Target, the mannose-specific IIB component of a PTS system from the Terrabacteria group: MIKALHLDDRLIHGQVAISWTRFLDANVLLVINDEIMKNEMRKKALKMAVPPGVKYGFRGVEEGIAFLNGPESQKYRIMALVSTPVDAAKVCKGVNGIERLTVGGVRKKADYITDNLNLTKEDVEALLSVVEAGIPVGMLPTPRDKFVNLEKLLRKASENREG

Starting design, an 87-residue minibinder: SVERRLSYGWLLRAIPLLYEFLRELERMIKEGAPEEEQEKLIDTIEDVIEDAQEAIEDNGFYQHRKEVKEIEERYLRLKRRVKKMFA

Predicted complex (target, then binder):
Amino acid sequence: MIKALHLDDRLIHGQVAISWTRFLDANVLLVINDEIMKNEMRKKALKMAVPPGVKYGFRGVEEGIAFLNGPESQKYRIMALVSTPVDAAKVCKGVNGIERLTVGGVRKKADYITDNLNLTKEDVEALLSVVEAGIPVGMLPTPRDKFVNLEKLLRKASENREG
Amino acid sequence: SVERRLSYGWLLRAIPLLYEFLRELERMIKEGAPEEEQEKLIDTIEDVIEDAQEAIEDNGFYQHRKEVKEIEERYLRLKRRVKKMFA
């Protein structure tokens, strides 16, 4: 079963992987990313961050959605990771039973909005589509942080860019 | 160890992996690999260096501080070559 869907453009990184898997009691980290399927060096780096006793997997977006909706995924306690708002939206809408989207950071492109959250117009639209689907979207860089709902910020960002 | 920090074992594996990545980036520069491929490896190297620096400073692995700094300096020189090549 899926325990969390987390958006972070670094996917798995050390402190996040350790704190999240412990908090969720997750036994699988599932990276859902089309580009990672062709990037062996990034896979090597990500695998080093996986805690002892936790399994990991890499799947493209469509295969990841199909796996999470399938019976095989029910055997595990899965933390799923996406690296872009567009992929997060696809997974949120494609996978049954996603209760919320947590955001760790999106840092590498777009206008600066807050620490660790830089979003393009496309990114804002993608995250708003998750909100419109009835799925809360919030900043939660670590499990000990407070879930900070992003709906108001996303709507303000969308209105400013329409003008 | 506490759940919020990277182990010493992780750091000992990260250092040789960083050398492997630097050699590969240097090879890509020499061979003229596509900019997108070079940028992907740059992003990966930066992520691992950041984690290594956090491991050193948060967990007290200070005996590796000089080596990781030297890795970062070599990385920055390679990154500047990539930026110059595609400027």

The site includes a target helix displaying nonpolar M41, A45 and M48 beside positively charged R42 and K44. The binder's first helix lays W10, R13, A14, L17 and F21 along it, and also reaches target G14 and R22. The binder's second helix offers acidic D47, E50 and D51 to R10, on a target loop.

Every structure and outcome here comes from computation, and none has been measured. Each mutant is built on and compared with the template, the best design so far.

## Mutant 1

Q: Does R4S + L17N + D51P help or harm binding?

A: It harms predicted binding. In helix 1, L17 lies against target K44, A45 and M48, whereas polar asparagine keeps only M48. In helix 2, D51P removes a salt bridge to target R10, and proline may also strain the helix. The starting design remains the template.

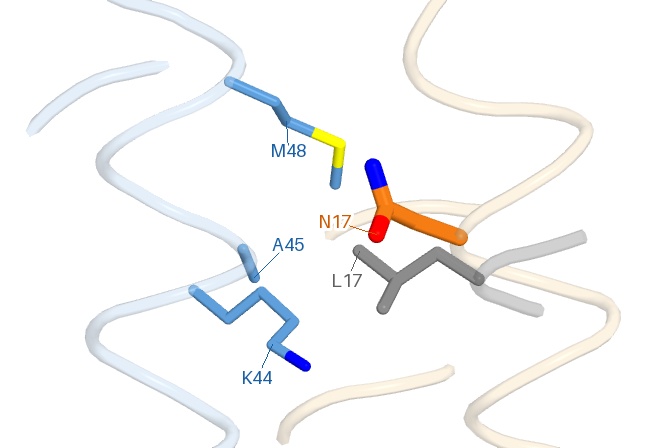
L17N beside target K44, A45 and M48, with the old side chain gray, the new one orange and target residues blue. These views use one predicted model apiece and draw its polar contacts as dashes; the text follows the consensus of the predictions, so the two can differ.

## Mutant 2

Q: Is L6F + E24D + L41M a better binder, a worse one, or equivalent?

A: A far worse one, by prediction. In the template, L6 rests on target G14, while E24 and L41 meet target M41. The mutant cannot be placed reliably, so no new contacts explain the loss.

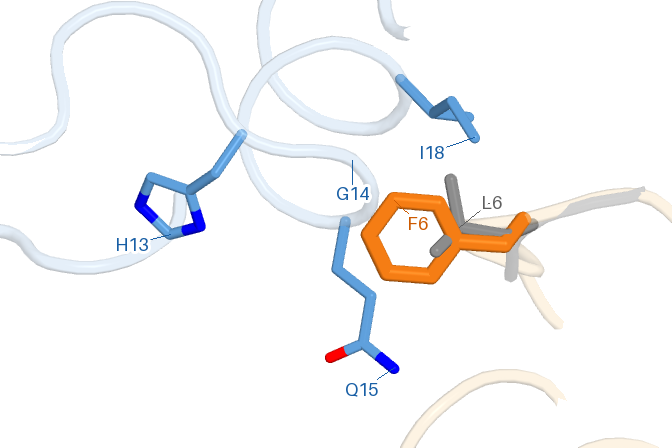
L6F laid onto the template's pose, near target H13, G14, Q15 and I18.

## Mutant 3

Q: Would L6Y + F21D + D43Y lose grip on the target?

A: Yes, its predicted grip loosens greatly, leaving no dependable pose. F21D puts a charge where a ring covered target M41, K44 and A45, and L6Y again adds bulk by target G14. Either could be costly, while binder D43 only grazes target K108.

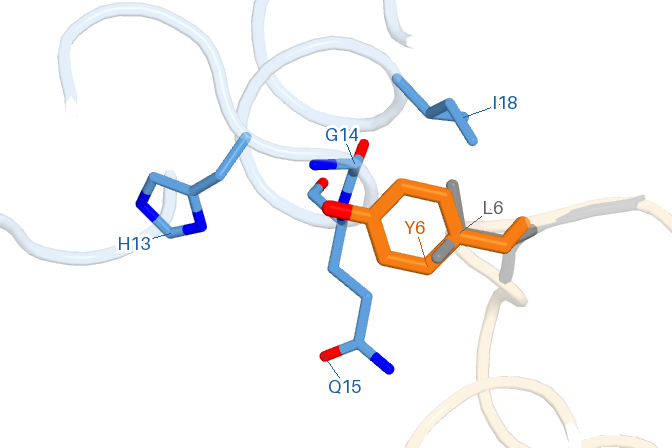
L6Y laid onto the template's pose, near target H13, G14, Q15 and I18.

## Mutant 4

Q: Tighter or looser after R5K + E36Q?

A: Neither, really, in the prediction. The new K5 just brushes target I18, Q36 removes a negative charge near target E35, and binder T44 gains contact with target R42. These shifts seem to count for little, and the template stays.

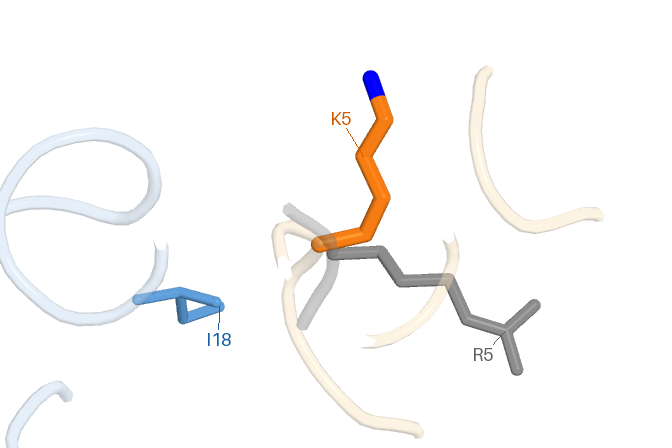
R5K beside target I18.

## Mutant 5

Q: Does L17A + D47E + D58G leave binding intact?

A: Yes, predicted binding is essentially untouched. A17 keeps target M48 but gives up K44 and A45, and binder A14 leaves M48. Position 47 trades target R10 for a salt bridge to target R42, which may compensate. Position 58 has no steady contact either way. Nothing is carried forward.

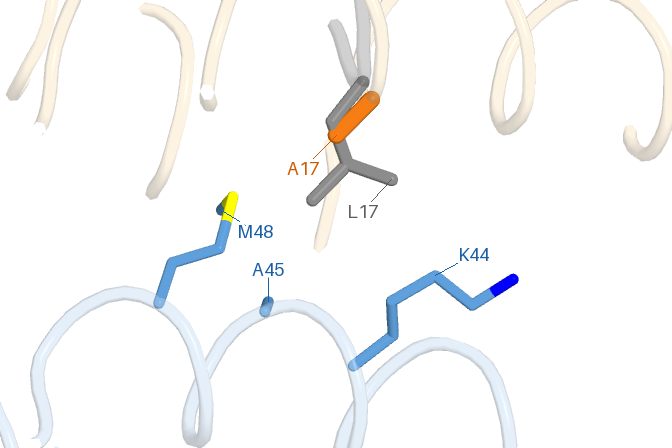
L17A beside target K44, A45 and M48.

## Mutant 6

Q: In the model, does L41M + E50V tighten or loosen the complex?

A: It loosens the modelled complex. The binder's new methionine still touches target M41, as leucine did. V50 lies against target R10 but cannot form glutamate's salt bridge, a plausible source of the loss, though the mutations are not tested apart.

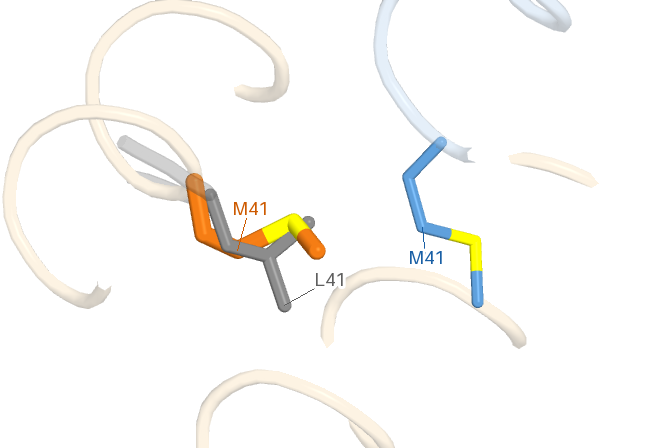
Binder L41M beside target M41.

## Mutant 7

Q: Is R13Y + V48F a help or a harm?

A: A harm to predicted binding. Y13 retains target M48, and F48 presses on target A45 and M48, which valine hardly reached. But the pose shifts: although binder R5 gains target G14 and I18, binder A14 and L41 lose their contacts, D51 loses target R10, and K40 nears the like charge of target R42. Added bulk may be displacing the binder.

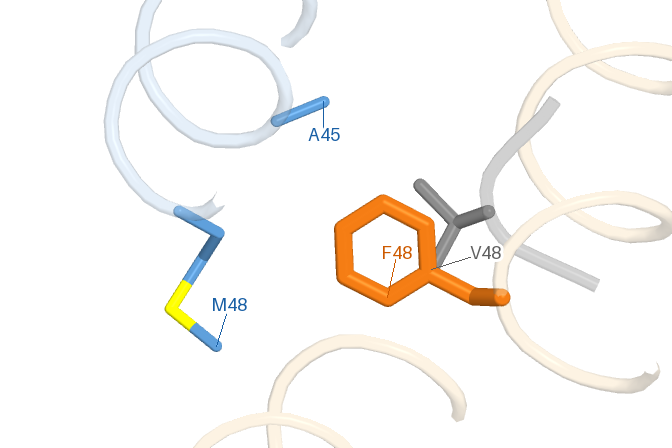
V48F beside target A45 and M48.

## Mutant 8

Q: How does L6F + F21W rate: better, worse or equivalent?

A: Far worse, as computed, with no trustworthy pose. Both mutations enlarge helix 1 residues already in contact, L6 with target G14 and F21 with target M41, K44 and A45. Crowding at either spot is a reasonable guess.

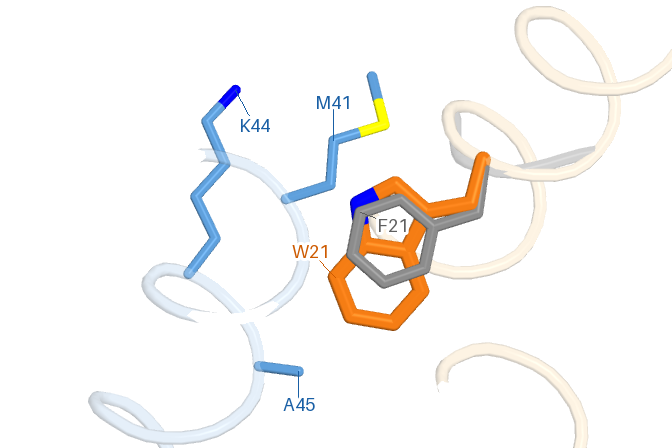
F21W laid onto the template's pose, near target M41, K44 and A45.

## Mutant 9

Q: If E36D + K40Y + D51F were made, would its grip slip?

A: Yes, it is expected to slip badly, and no clear pose emerges. The template's salt bridges from K40 to target E35 and from D51 to target R10 are beyond uncharged aromatic rings, which may explain the drop.

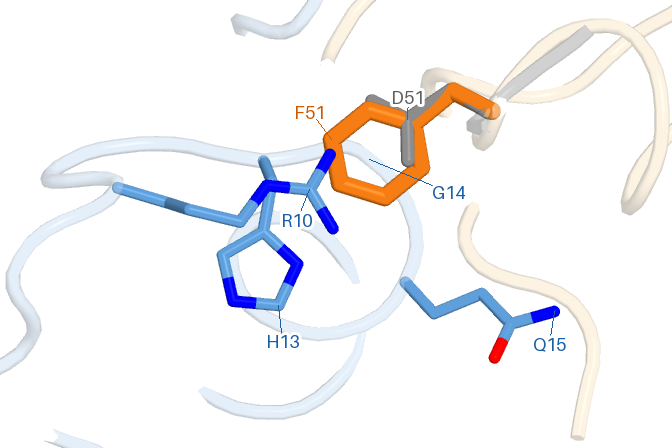
D51F laid onto the template's pose, near target R10, H13, G14 and Q15.

## Mutant 10

Q: Is binding tighter or looser with R13W + E35R + T44V?

A: Much tighter, by prediction, and this becomes the template. In helix 2, T44 only skimmed the target, while V44 settles against target M41 and R42. Swapping a hydroxyl for a methyl plausibly suits methionine and arginine's hydrocarbon stem, though no mutation is isolated here.

W13 keeps target M48 as binder W10 and A14 lose it, and R35 has no steady partner. At the binder's N-terminus, V2 gains target R22, and E3 gains target I18 and a salt bridge to R144.

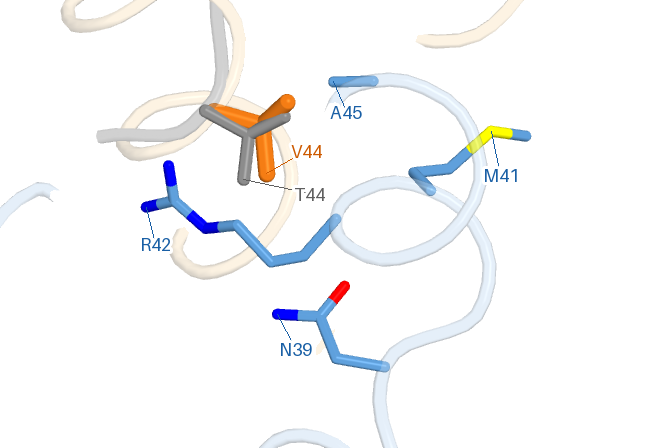
T44V beside target N39, M41, R42 and A45.

## Mutant 11

Q: Does binding survive L17I + D47G?

A: No, predicted binding is severely impaired, and the pose is uncertain. In the new template, D47 touches target R10 and pairs with target R42 and K108. Glycine removes that charge and favors helices poorly. Isoleucine may also fit target K44, A45 and M48 differently from leucine.

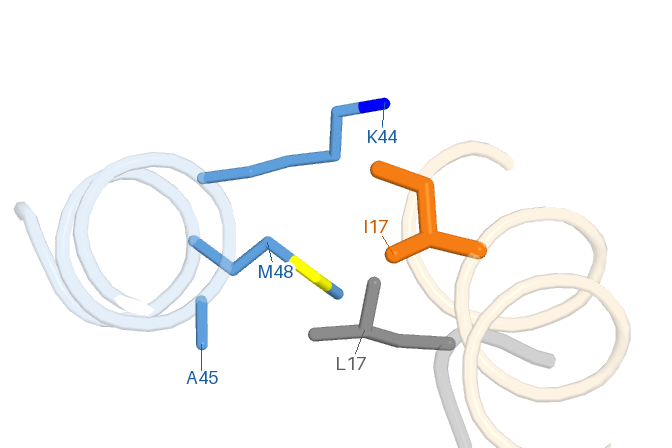
L17I beside target K44, A45 and M48.

## Mutant 12

Q: Does V2T + V44M + A55V tighten or loosen the modelled complex?

A: It loosens it greatly, and the model finds no convincing placement. In the template, V2 meets target R22 and A55 scarcely reaches target Q15. Methionine may be too long for V44's place against target M41 and R42, but the blame cannot be assigned.

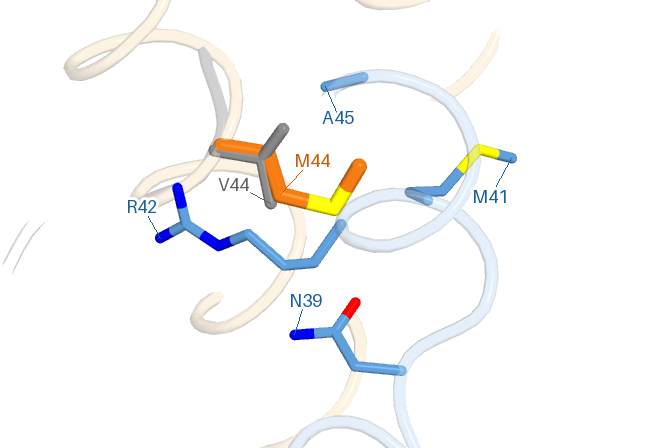
V44M laid onto the template's pose, near target N39, M41, R42 and A45.

## Mutant 13

Q: Plainly put, does E24L + D47E + D58E help or harm?

A: It does great harm to predicted binding, leaving the pose unresolved. All three template residues make contacts: E24 with target M41, D47 with target R10, R42 and K108, and D58 through a hydrogen bond to target Q15. D47E was tolerated in mutant 5, so its companions or the changed template probably matter.

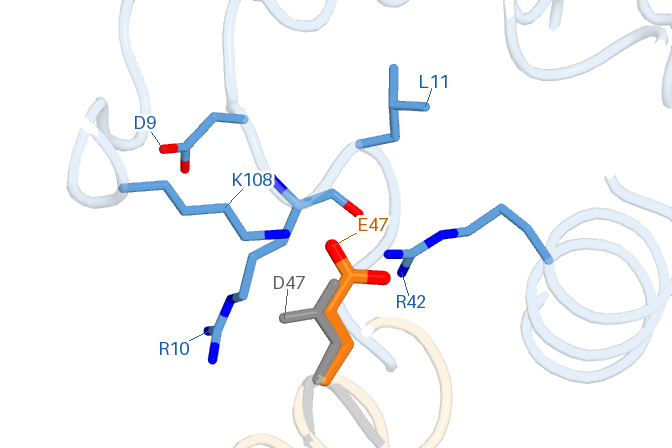
D47E laid onto the template's pose, near target D9, R10, L11, R42 and K108.

## Mutant 14

Q: Evaluate V2E + W10Y: better binder, worse or equivalent?

A: A better predicted binder, and the new template. Y10 keeps tryptophan's contacts with target G14 and A49 and adds M48, suggesting that the smaller ring fits well there. E2 lies against target R22 as valine did, now with a complementary charge. Binder L6 also gains target P52, and K40 gains target N39.

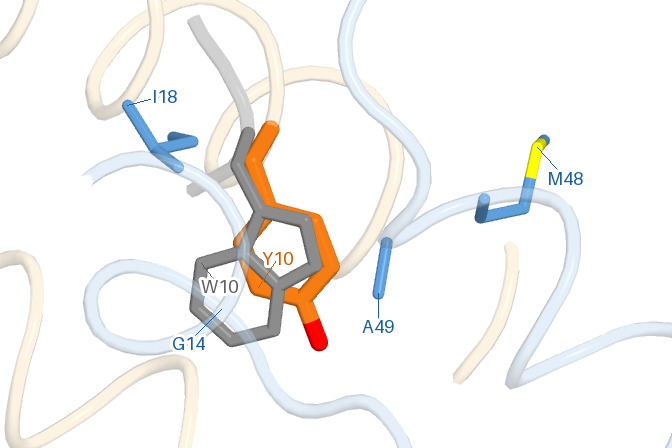
W10Y beside target G14, I18, M48 and A49.

## Mutant 15

Q: Would W13R + L41F + A55T cost the binder its grip?

A: No, its predicted grip tightens, and all three mutations are kept. Restored R13 touches target M48, as tryptophan did, and adds a hydrogen bond to its backbone, which may contribute. F41 takes over leucine's contact with target M41, and T55 has no steady partner. Binder A14 regains target M48, while F21 leaves target M41 and K40 leaves target N39.

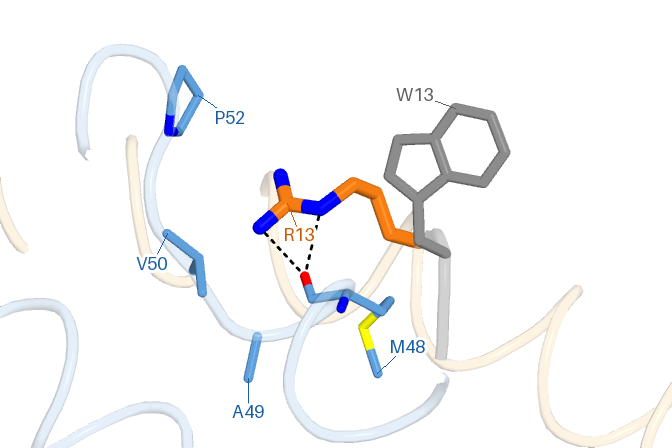
W13R beside target M48, A49, V50 and P52.

## Mutant 16

Q: Tighter or looser with Y10W + L17M + V44E?

A: Far looser, as modelled, so the template stays. Each position sheds target contacts: W10 loses M48 and A49, M17 loses K44 and A45, and E44 loses M41. Salt bridges from D47 to target R42 and from E50 to target R10 also vanish. Poorer cover of the nonpolar patch probably contributes.

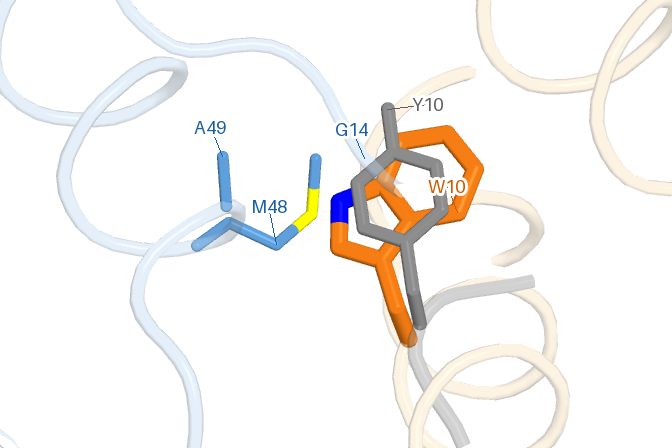
Y10W beside target G14, M48 and A49.

## Mutant 17

Q: Is binding left intact by F21E + D47W + E50K?

A: No, it is predicted to be heavily impaired. E21 loses phenylalanine's contact with target A45, and binder E24 leaves target M41. W47 reaches target H13, A45 and L46 but forfeits the bridge to R42, while K50 sets a positive charge beside target R10. The new packing apparently cannot repay these losses.

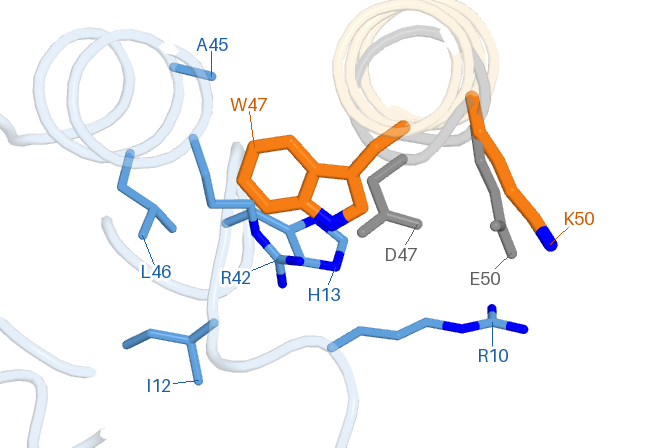
D47W + E50K beside target R10, I12, H13, R42, A45 and L46.

## What the target wants

The best design is mutant 15, predicted to bind far better than the start. Its net changes are V2E + W10Y + E35R + L41F + T44V + A55T.

Final sequence: SEERRLSYGYLLRAIPLLYEFLRELERMIKEGAPREEQEKFIDVIEDVIEDAQETIEDNGFYQHRKEVKEIEERYLRLKRRVKKMFA

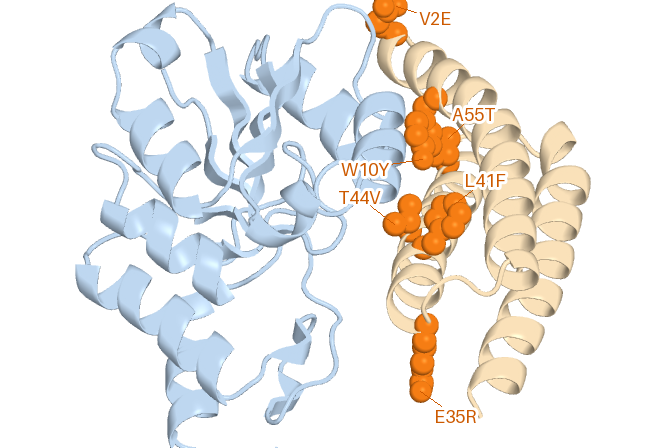
The final complex, with the target pale blue, the binder pale orange and side chains that differ from the start as orange spheres.

The predictions favor a binder that covers the target's nonpolar patch at M41, A45, M48 and A49. Helix 1 supplies Y10, A14, L17 and F21, with R13 bonding to the target backbone. Helix 2 adds a hydrophobic residue at 41 and a compact valine at 44.

Around that patch they favor acids: E2 and E3 by target R22, with E3 also bridging to target R144; E20 for target K44; D47 for target R42; and E50 and E54 for target R10. Binder D51 hydrogen-bonds to the backbone of target G14.

They disfavor mutants with aromatic rings at binder positions 6 or 48, an acid or tryptophan at 21, a long or charged side chain at 44, or a lost acid at 47, 50 or 51. Because the mutations come in groups, each preference is an inference.